The target is an SH3b domain-containing protein.

Target sequence: MSTRIFARAALVGAGALALLGPFTAGTAAASATGEQGGARVLAAPYAVVPYETVNVRTGPGTSYGILATVPAGQPLGAYCWTRGERITDNGYSNDVWVKLLEGYVSAVYLKGDEYGDLPASARC

Starting nanobody, numbered sequentially along the chain: QVQLVESGGGLVQPGRSLRLSCAASGYFSNFYLAAWYRQAPGKQRELVASILSNGSTKYADSVKGRFTISRDNGKNTVYLQMNSLKPEDTAVYYCNVNAFPYWGQGTQVTVSS

Predicted starting complex, target first:
């Protein structure tokens, strides 16, 4: 019954909205995922905000090196989310990692739902 | 609100150089990433160059070898040295921190023959 699992209830509603056509017509920039080095990199379409100091890592797990840290409250541009190492901390548990322009942050430390308020459709 | 202030743009002939500056307010102290973007008329805003707090840099292919991004963490300032300018570099240039989708007014760069 402990309900401090991050964003677990939000997943129930998202599954029923597979027809998110109008939401995909928003002004969000095209994802640049998979287009590195040779393609144009657009401005990040989303923002996330950590609620505590977070590590920015080279990949979606704690086995990846740390590129930098970001203080709580400092907003970050975000492109997409992916699944990676499950992190259990602060009474939350989450395996979602958010891709930044450079690196990844665990969504367990982000304000908002289990995707840090990225749309469920914004999977990398 | 004046948190990012770009400067150093202007009208120049092809082959010339410009140096852009960006002053970031204390709101973004200790940002992990700084970048320059540009937007030409009728086009999407695109990344030109980025620099991490550890000094690591990346560049769009169209500017590699011509542009250099740098930062002065003591002054919260980001620079873009633009050499061998071409007409296709004509755009409004915006600085950015943490890739956060918040923008200043930008600085116009016009390269015309």
């Amino acid at each position: 019954m402990s309900t401090r699992i991050f964003a677990r209830a939000a997943l129930v509603g998202a599954g029923a909205l597979a027809l998110l056509g109008p939401f995909t017509a928003g002004t969000a920039a095209a994802s640049a995922t998979g287009e590195q080095g040779g393609a144009r990199v657009l401005a990040a379409p989303y923002a996330v905000v950590p609620y505590e100091t977070v590590n920015v890592r080279t990949g979606p797990g704690t086995s990846y090196g740390i590129l930098a840290t970001v203080p709580a409250g400092q907003p970050l541009g975000a492109y997409c989310w992916t699944r990676g190492e499950r992190i259990t901390d602060n009474g939350y548990s989450n395996d979602v990692w958010v891709k930044l322009l450079e690196g990844y942050v665990s969504a367990v430390y982000l304000k908002g739902d289990e995707y840090g308020d990225l749309p469920a459709s914004a999977r990398c | 609100q004046v948190q990012l202030v770009e400067s150093g743009g202007g009208l120049v002939q092809p082959g010339r150089s410009l140096r852009l500056s960006c002053a970031a307010s204390g709101y973004f102290s200790n940002f992990y990433l700084a970048a320059w973007y540009r937007q030409a008329p009728g086009k999407q805003r695109e990344l030109v160059a980025s620099i991490l707090s550890n000094g690591s840099t990346k560049y769009a292919d169209s500017v590699k070898g011509r542009f250099t991004i740098s930062r002065d963490n003591g002054k919260n300032t980001v620079y873009l040295q633009m050499n061998s300018l071409k007409p296709e570099d004509t755009a409004v240039y915006y600085c950015n921190v943490n890739a956060f989708p918040y923008w200043g007014q930008g600085t116009q760069v016009t390269v015309s023959s």

All structures and binding effects described here were predicted by computer, and none was measured.

The N98V mutant, altered in CDR3, ranked about level with the starting design. Asn98 had hydrogen-bonded to the target's Gln74 and to the backbones of Pro75 and Gly77, while resting against Leu76. Valine, whose side chain cannot form hydrogen bonds, only leaned on Gln74. Nearby, the binder's Tyr102 gained a contact with Pro75, while Ala99 and Phe100 each lost one. That so much could go at no clear cost suggested that the Asn98 network was replaceable. The starting design remained the current lead.

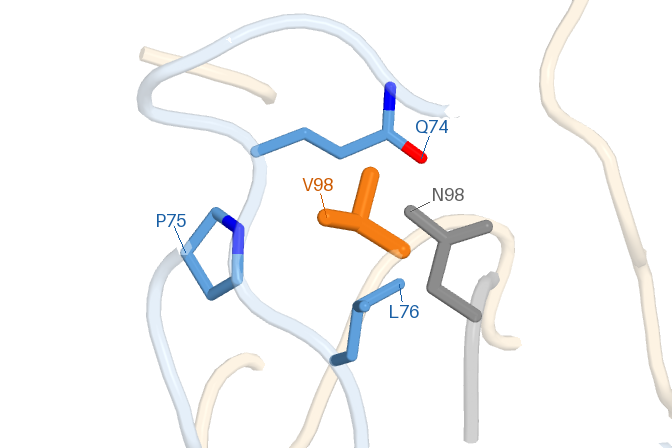
N98V beside the target's Gln74, Pro75 and Leu76, with the old side chain in gray, the new one in orange and target residues in blue. Dashes in these pictures mark polar contacts in a single prediction; the text counts only contacts that most of the models share.

With Y32S, in CDR1, predicted affinity decreased sharply. Tyr32 had nestled against a hydrophobic patch formed by the target's Ala68, Val70, Leu76 and Leu100, and had hydrogen-bonded to the backbone of Glu102. Tyrosine suits such a site because its ring covers nonpolar surface while its hydroxyl can reach a polar partner. The much shorter serine touched only Ala68, and the nanobody adopted a different pose.

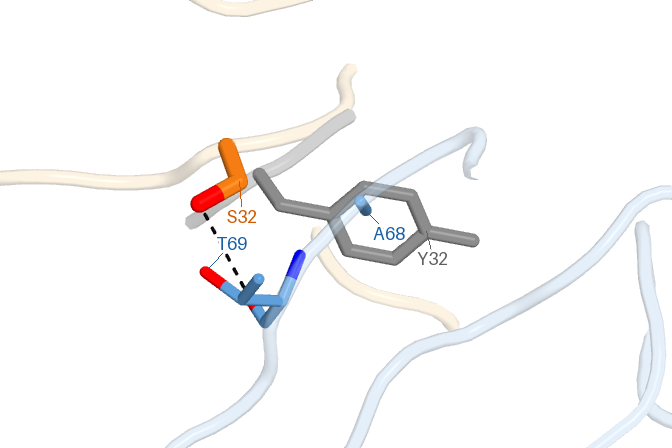
Y32S with the target's Ala68 and Thr69, the old binder laid onto the new pose.

Y32G also ranked far worse than the current lead. Glycine has no side chain to cover the hydrophobic patch or reach the Glu102 backbone. The mutant could not be placed reliably on the target, which hinted that Tyr32 anchored the whole arrangement.

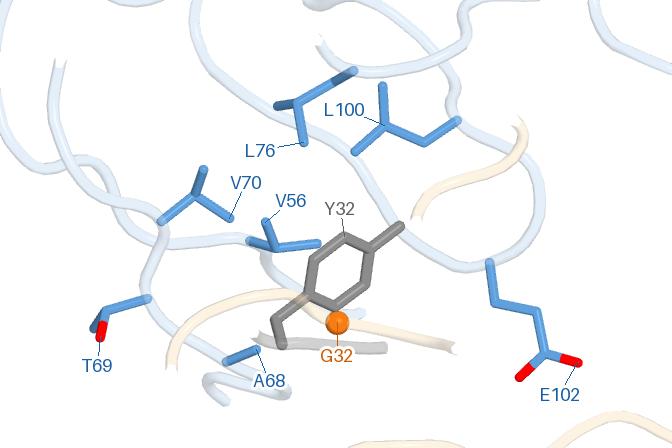
Y32G with the target's Val56, Ala68, Thr69, Val70, Leu76, Leu100 and Glu102.

The CDR2 mutation S53R left predicted affinity essentially unchanged. Ser53 had only grazed the target's Ala68, whereas the longer arginine made a hydrogen bond to the backbone of Thr69. A bond at the rim of an interface competes with water and restrains a flexible side chain, which may be why this one brought no clear gain. The mutation was not kept.

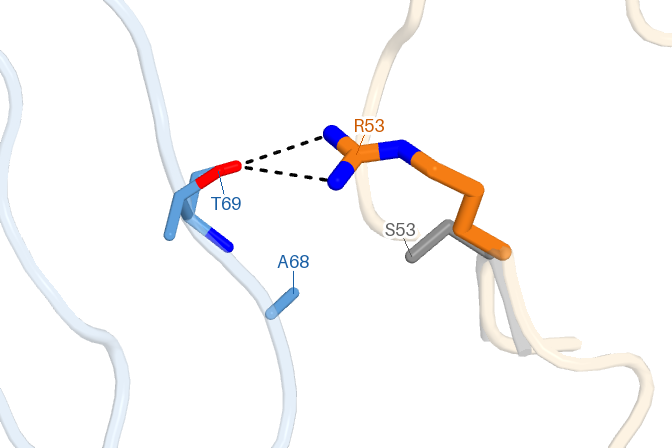
S53R with the target's Ala68 and Thr69, the old binder laid onto the new pose.

Predicted affinity decreased with K58Y, also in CDR2. Lys58 had lain against the target's Glu102 and formed a salt bridge with it. The uncharged tyrosine instead contacted Gly37 and hydrogen-bonded to the backbone of Gly38. The binder's Gln44 gained a hydrogen bond to Arg40 but left Leu42, while its Leu33 and Tyr37 lost their contacts with Glu102 and Ala43, respectively. The new hydrogen bonds apparently did not make up for the charge pair and the lost packing, so Lys58 stayed.

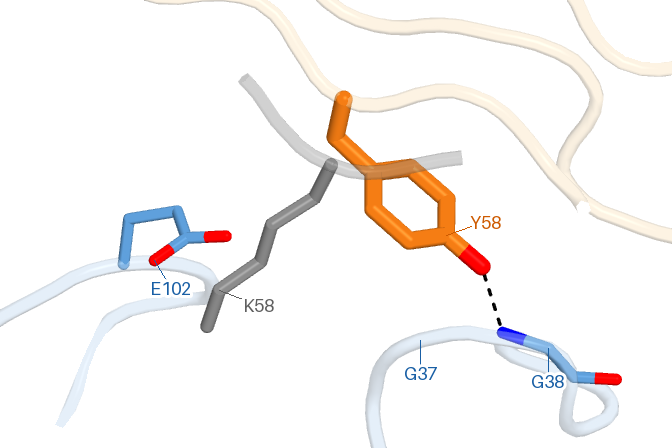
K58Y with the target's Gly37, Gly38 and Glu102.

Y32L ranked far below the current lead. Leucine is hydrophobic, like the patch that Tyr32 covered, but it is shorter and has neither a flat ring nor a hydroxyl. As with glycine, no dependable pose emerged. Nonpolar character alone therefore seemed insufficient here.

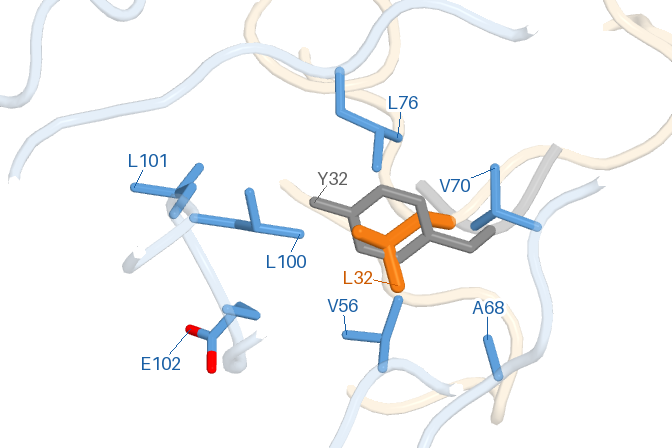
Y32L with the target's Val56, Ala68, Val70, Leu76, Leu100, Leu101 and Glu102.

L52H, in CDR2, brought a large decrease in predicted affinity. Leu52 had rested against the target's Glu102, and histidine hydrogen-bonded to that residue instead, but the pose shifted. The binder gained backbone-directed hydrogen bonds to Val41 and Ala44 and a contact with Pro75. Meanwhile Leu33, Tyr37 and Gln44 lost their packing against the target's Glu102, Ala43 and Leu42, respectively, just as in K58Y. One reading is that the polar ring could be accommodated only by disturbing the surrounding fit. Leu52 was retained.

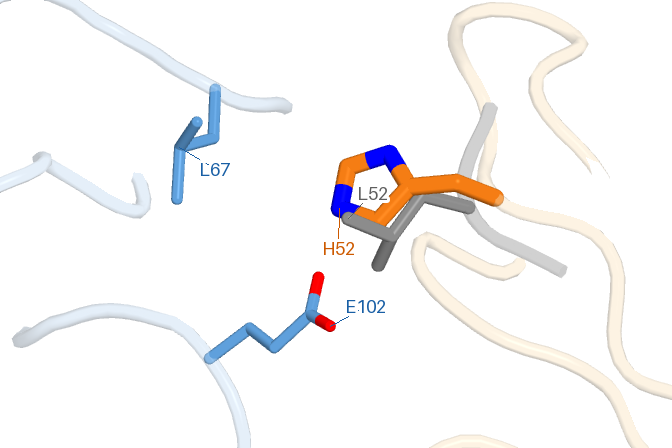
L52H with the target's Leu67 and Glu102.

The CDR3 mutant P101F ranked much the same as the current lead. Pro101 had contacted the target's Ala47, and the larger phenylalanine reached Phe23 and Tyr46 as well. The pose shifted, giving the binder's Ala99 a backbone hydrogen bond with Ala44 and bringing Tyr37 onto Leu42, while Gln44 left Leu42 and Leu47 left Leu101. Gains and losses may simply have cancelled, and the mutation was set aside.

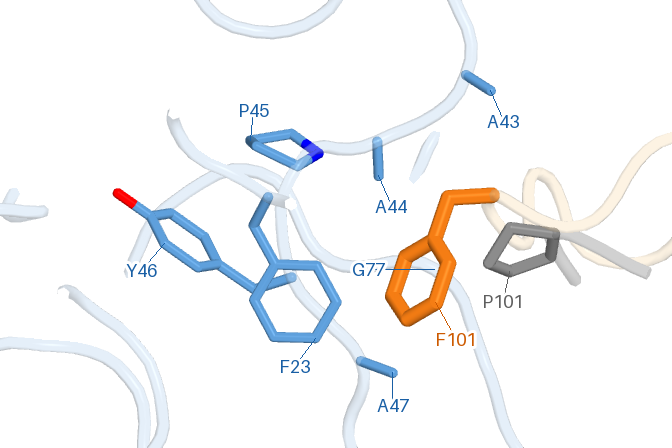
P101F with the target's Phe23, Ala43, Ala44, Pro45, Tyr46, Ala47 and Gly77.

With F28T, in CDR1, predicted affinity increased. Phe28 had only brushed the target's Pro75, and threonine made no consistent contact at all, so the contacts did not explain the gain. Possibly a large hydrophobic ring with little to bury itself against was a burden that a smaller residue relieved. This mutant became the current lead.

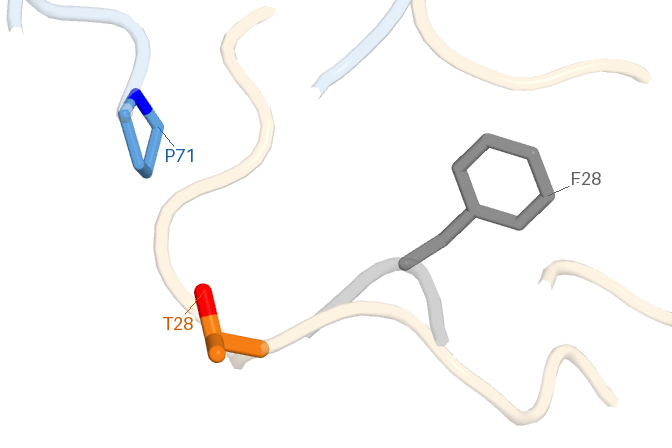
F28T with the target's Pro71, the old binder laid onto the new pose.

Adding A99G, in CDR3, gave a mutant that ranked better than the current lead. Ala99 had contacted the target's Leu101, whereas glycine lay only lightly against Ala44 and Gly77. The benefit may have come from the extra room or from backbone freedom, since glycine can adopt conformations that other residues find costly. The current lead now carried F28T and A99G.

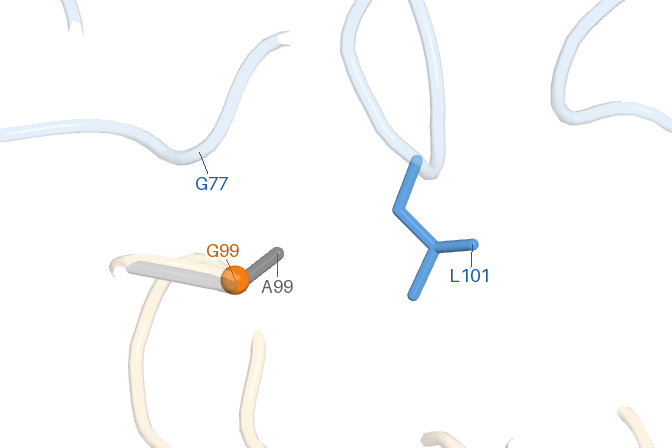
A99G with the target's Gly77 and Leu101.

N30D, in CDR1, made no appreciable difference to predicted affinity. Asn30 had no persistent partner on the target, and aspartate just skimmed Gln74. Elsewhere, a backbone hydrogen bond between the binder's Arg45 and the target's Ala43 disappeared. Position 30 seemed too peripheral for the added negative charge to matter, and the mutation was not carried forward.

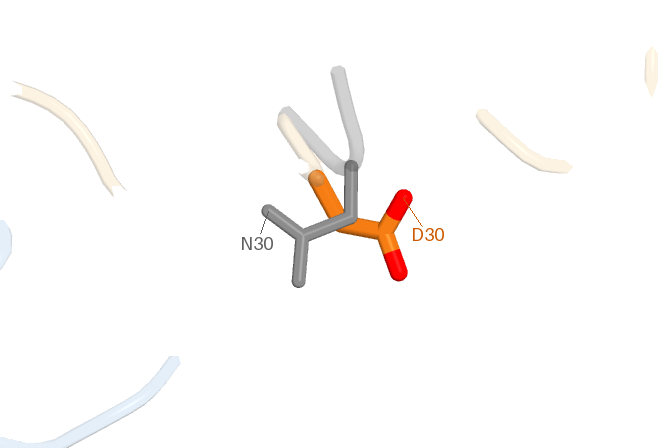
N30D, with no target residue close enough to be drawn.

The G99L mutant ranked far worse. In place of glycine's light contact with the target's Ala44 and Gly77, leucine pressed against Leu76 and formed a backbone hydrogen bond with Gly77, but it did so in a different pose. The original arrangement probably could not accommodate a bulky residue here, consistent with glycine having been preferred to alanine. Gly99 stayed.

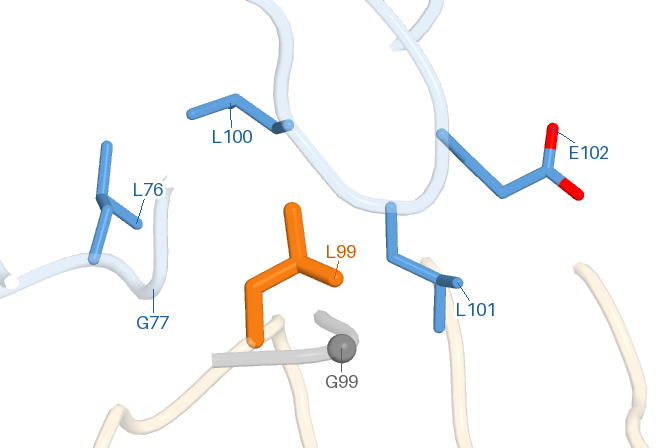
G99L with the target's Leu76, Gly77, Leu100, Leu101 and Glu102, the old binder laid onto the new pose.

Predicted affinity decreased steeply with Y32V. In the current lead, Tyr32 contacted the target's Val56, Ala68, Val70, Leu76, Leu100 and Glu102 and still hydrogen-bonded to the Glu102 backbone. Valine kept only Ala68 and Val70, as though it sat at the edge of the patch without spanning it. CDR3 was affected too, with Asn98 losing its hydrogen bond to Gln74 and Pro101 its contact with Tyr46. Tyr32 was kept.

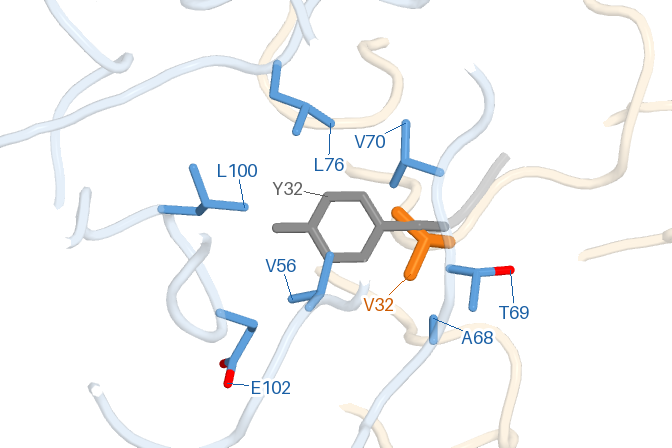
Y32V with the target's Val56, Ala68, Thr69, Val70, Leu76, Leu100 and Glu102.

F100A, in CDR3, ranked above the current lead. Phe100 had lain against the target's Ala47 and Pro75, and alanine retained only Pro75. The binder's Tyr102 now also reached Pro75 and Thr28 met Gln74, although Pro101 lost Tyr46. Removing the ring may have let CDR1 and CDR3 settle more comfortably around Gln74 and Pro75. F100A joined F28T and A99G in the current lead.

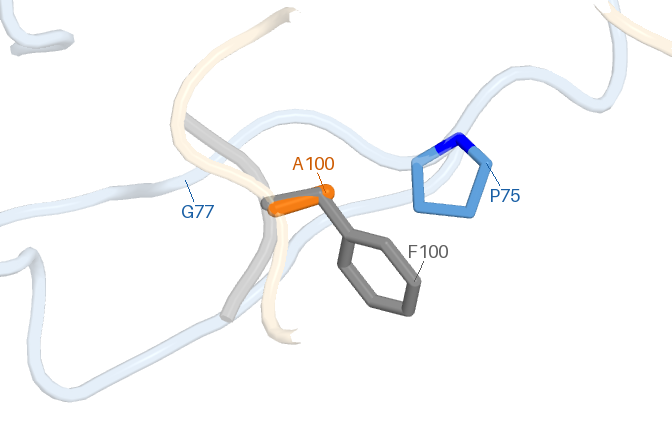
F100A with the target's Pro75 and Gly77, the old binder laid onto the new pose.

For Y32N, the decrease in predicted affinity was large. Like valine, asparagine contacted only the target's Ala68 and Val70, and despite its polar amide it did not reproduce the hydrogen bond to Glu102. The binder's Tyr27 took over from Thr28 against Gln74. With polar and nonpolar replacements all faring badly, position 32 appeared to need the reach of tyrosine, though these mutants did not separate the role of its ring from that of its hydroxyl.

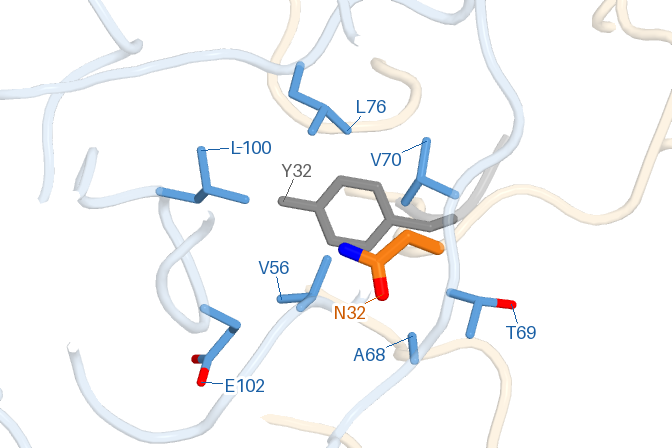
Y32N with the target's Val56, Ala68, Thr69, Val70, Leu76, Leu100 and Glu102.

G99H ranked much worse than the current lead. Where glycine had sat lightly by the target's Ala44 and Gly77, histidine lodged against Leu101. The binder's Asn98 gained a hydrogen bond to the Pro75 backbone and Pro101 regained Tyr46, but CDR1 paid a price: Thr28 lost Gln74, Tyr32 lost Leu100 and Leu33 lost Leu101. Bulk at position 99 again seemed to disrupt the fit, here by displacing its neighbours. The current lead was unchanged.

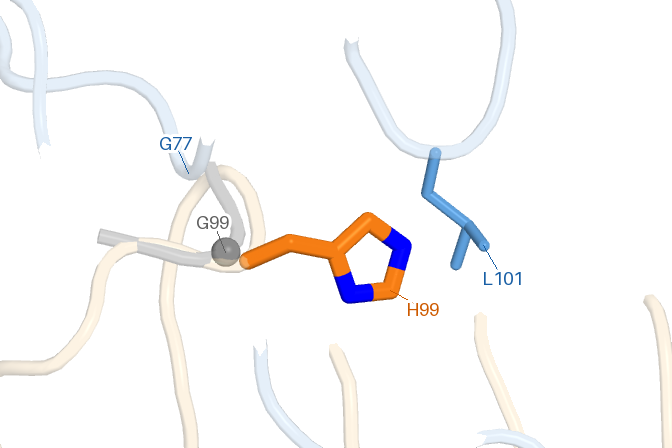
G99H with the target's Gly77 and Leu101, the old binder laid onto the new pose.

With T28V, predicted affinity held roughly steady. Valine, which has a methyl in place of threonine's hydroxyl, did not maintain the contact with the target's Gln74, and the binder's Tyr27 made it instead. The binder's Asp61 also gained a contact with Gly37 and a hydrogen bond to the Gly38 backbone. The advantage over phenylalanine at position 28 thus probably reflected smaller size more than polarity. Thr28 remained.

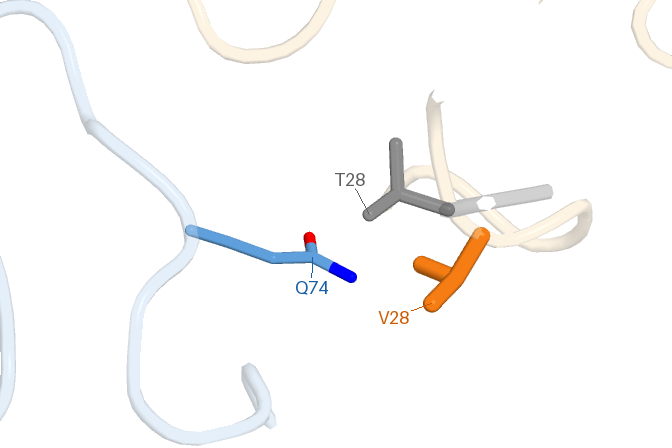
T28V with the target's Gln74.

The best design overall carried F28T, A99G and F100A. It ranked far better than the starting nanobody, and its interface was predicted with confidence.

Final sequence: QVQLVESGGGLVQPGRSLRLSCAASGYTSNFYLAAWYRQAPGKQRELVASILSNGSTKYADSVKGRFTISRDNGKNTVYLQMNSLKPEDTAVYYCNVNGAPYWGQGTQVTVSS

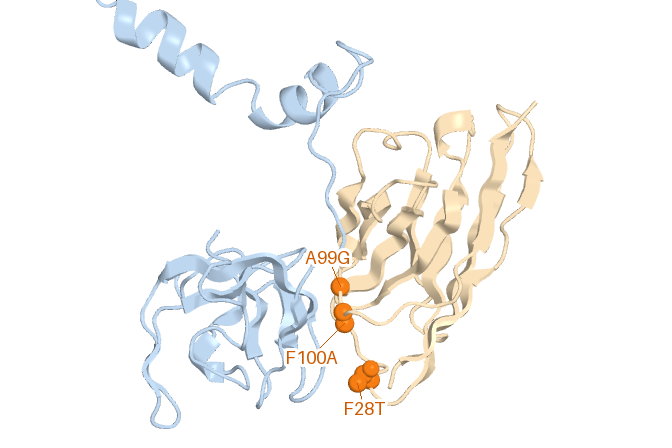
The whole final complex, with the target in pale blue, the binder in pale orange and the side chains that differ from the start as orange spheres.

Against this target, the predictions favored above all a tyrosine at binder position 32, spanning the hydrophobic patch of Val56, Ala68, Val70, Leu76 and Leu100 and hydrogen-bonding to the Glu102 backbone. Around the target's Glu102, they favored nonpolar packing from Leu52 and a positive charge from Lys58. The binder's Leu33 against Leu101 and Glu102, its Leu47 along Val41 and Leu101, and its Glu46 salt bridge with Arg40 also formed part of the modelled interface, although none of these residues was mutated.

Elsewhere the predictions favored less bulk: threonine or valine at binder position 28, glycine at 99 and alanine at 100. Positions 30, 53, 98 and 101 each tolerated the one substitution tried. The changes to avoid were a smaller residue at 32, a large one at 99, histidine at 52 and trading the Lys58 charge for tyrosine. New hydrogen bonds or extra packing brought no predicted gain when they came at the expense of the surrounding fit.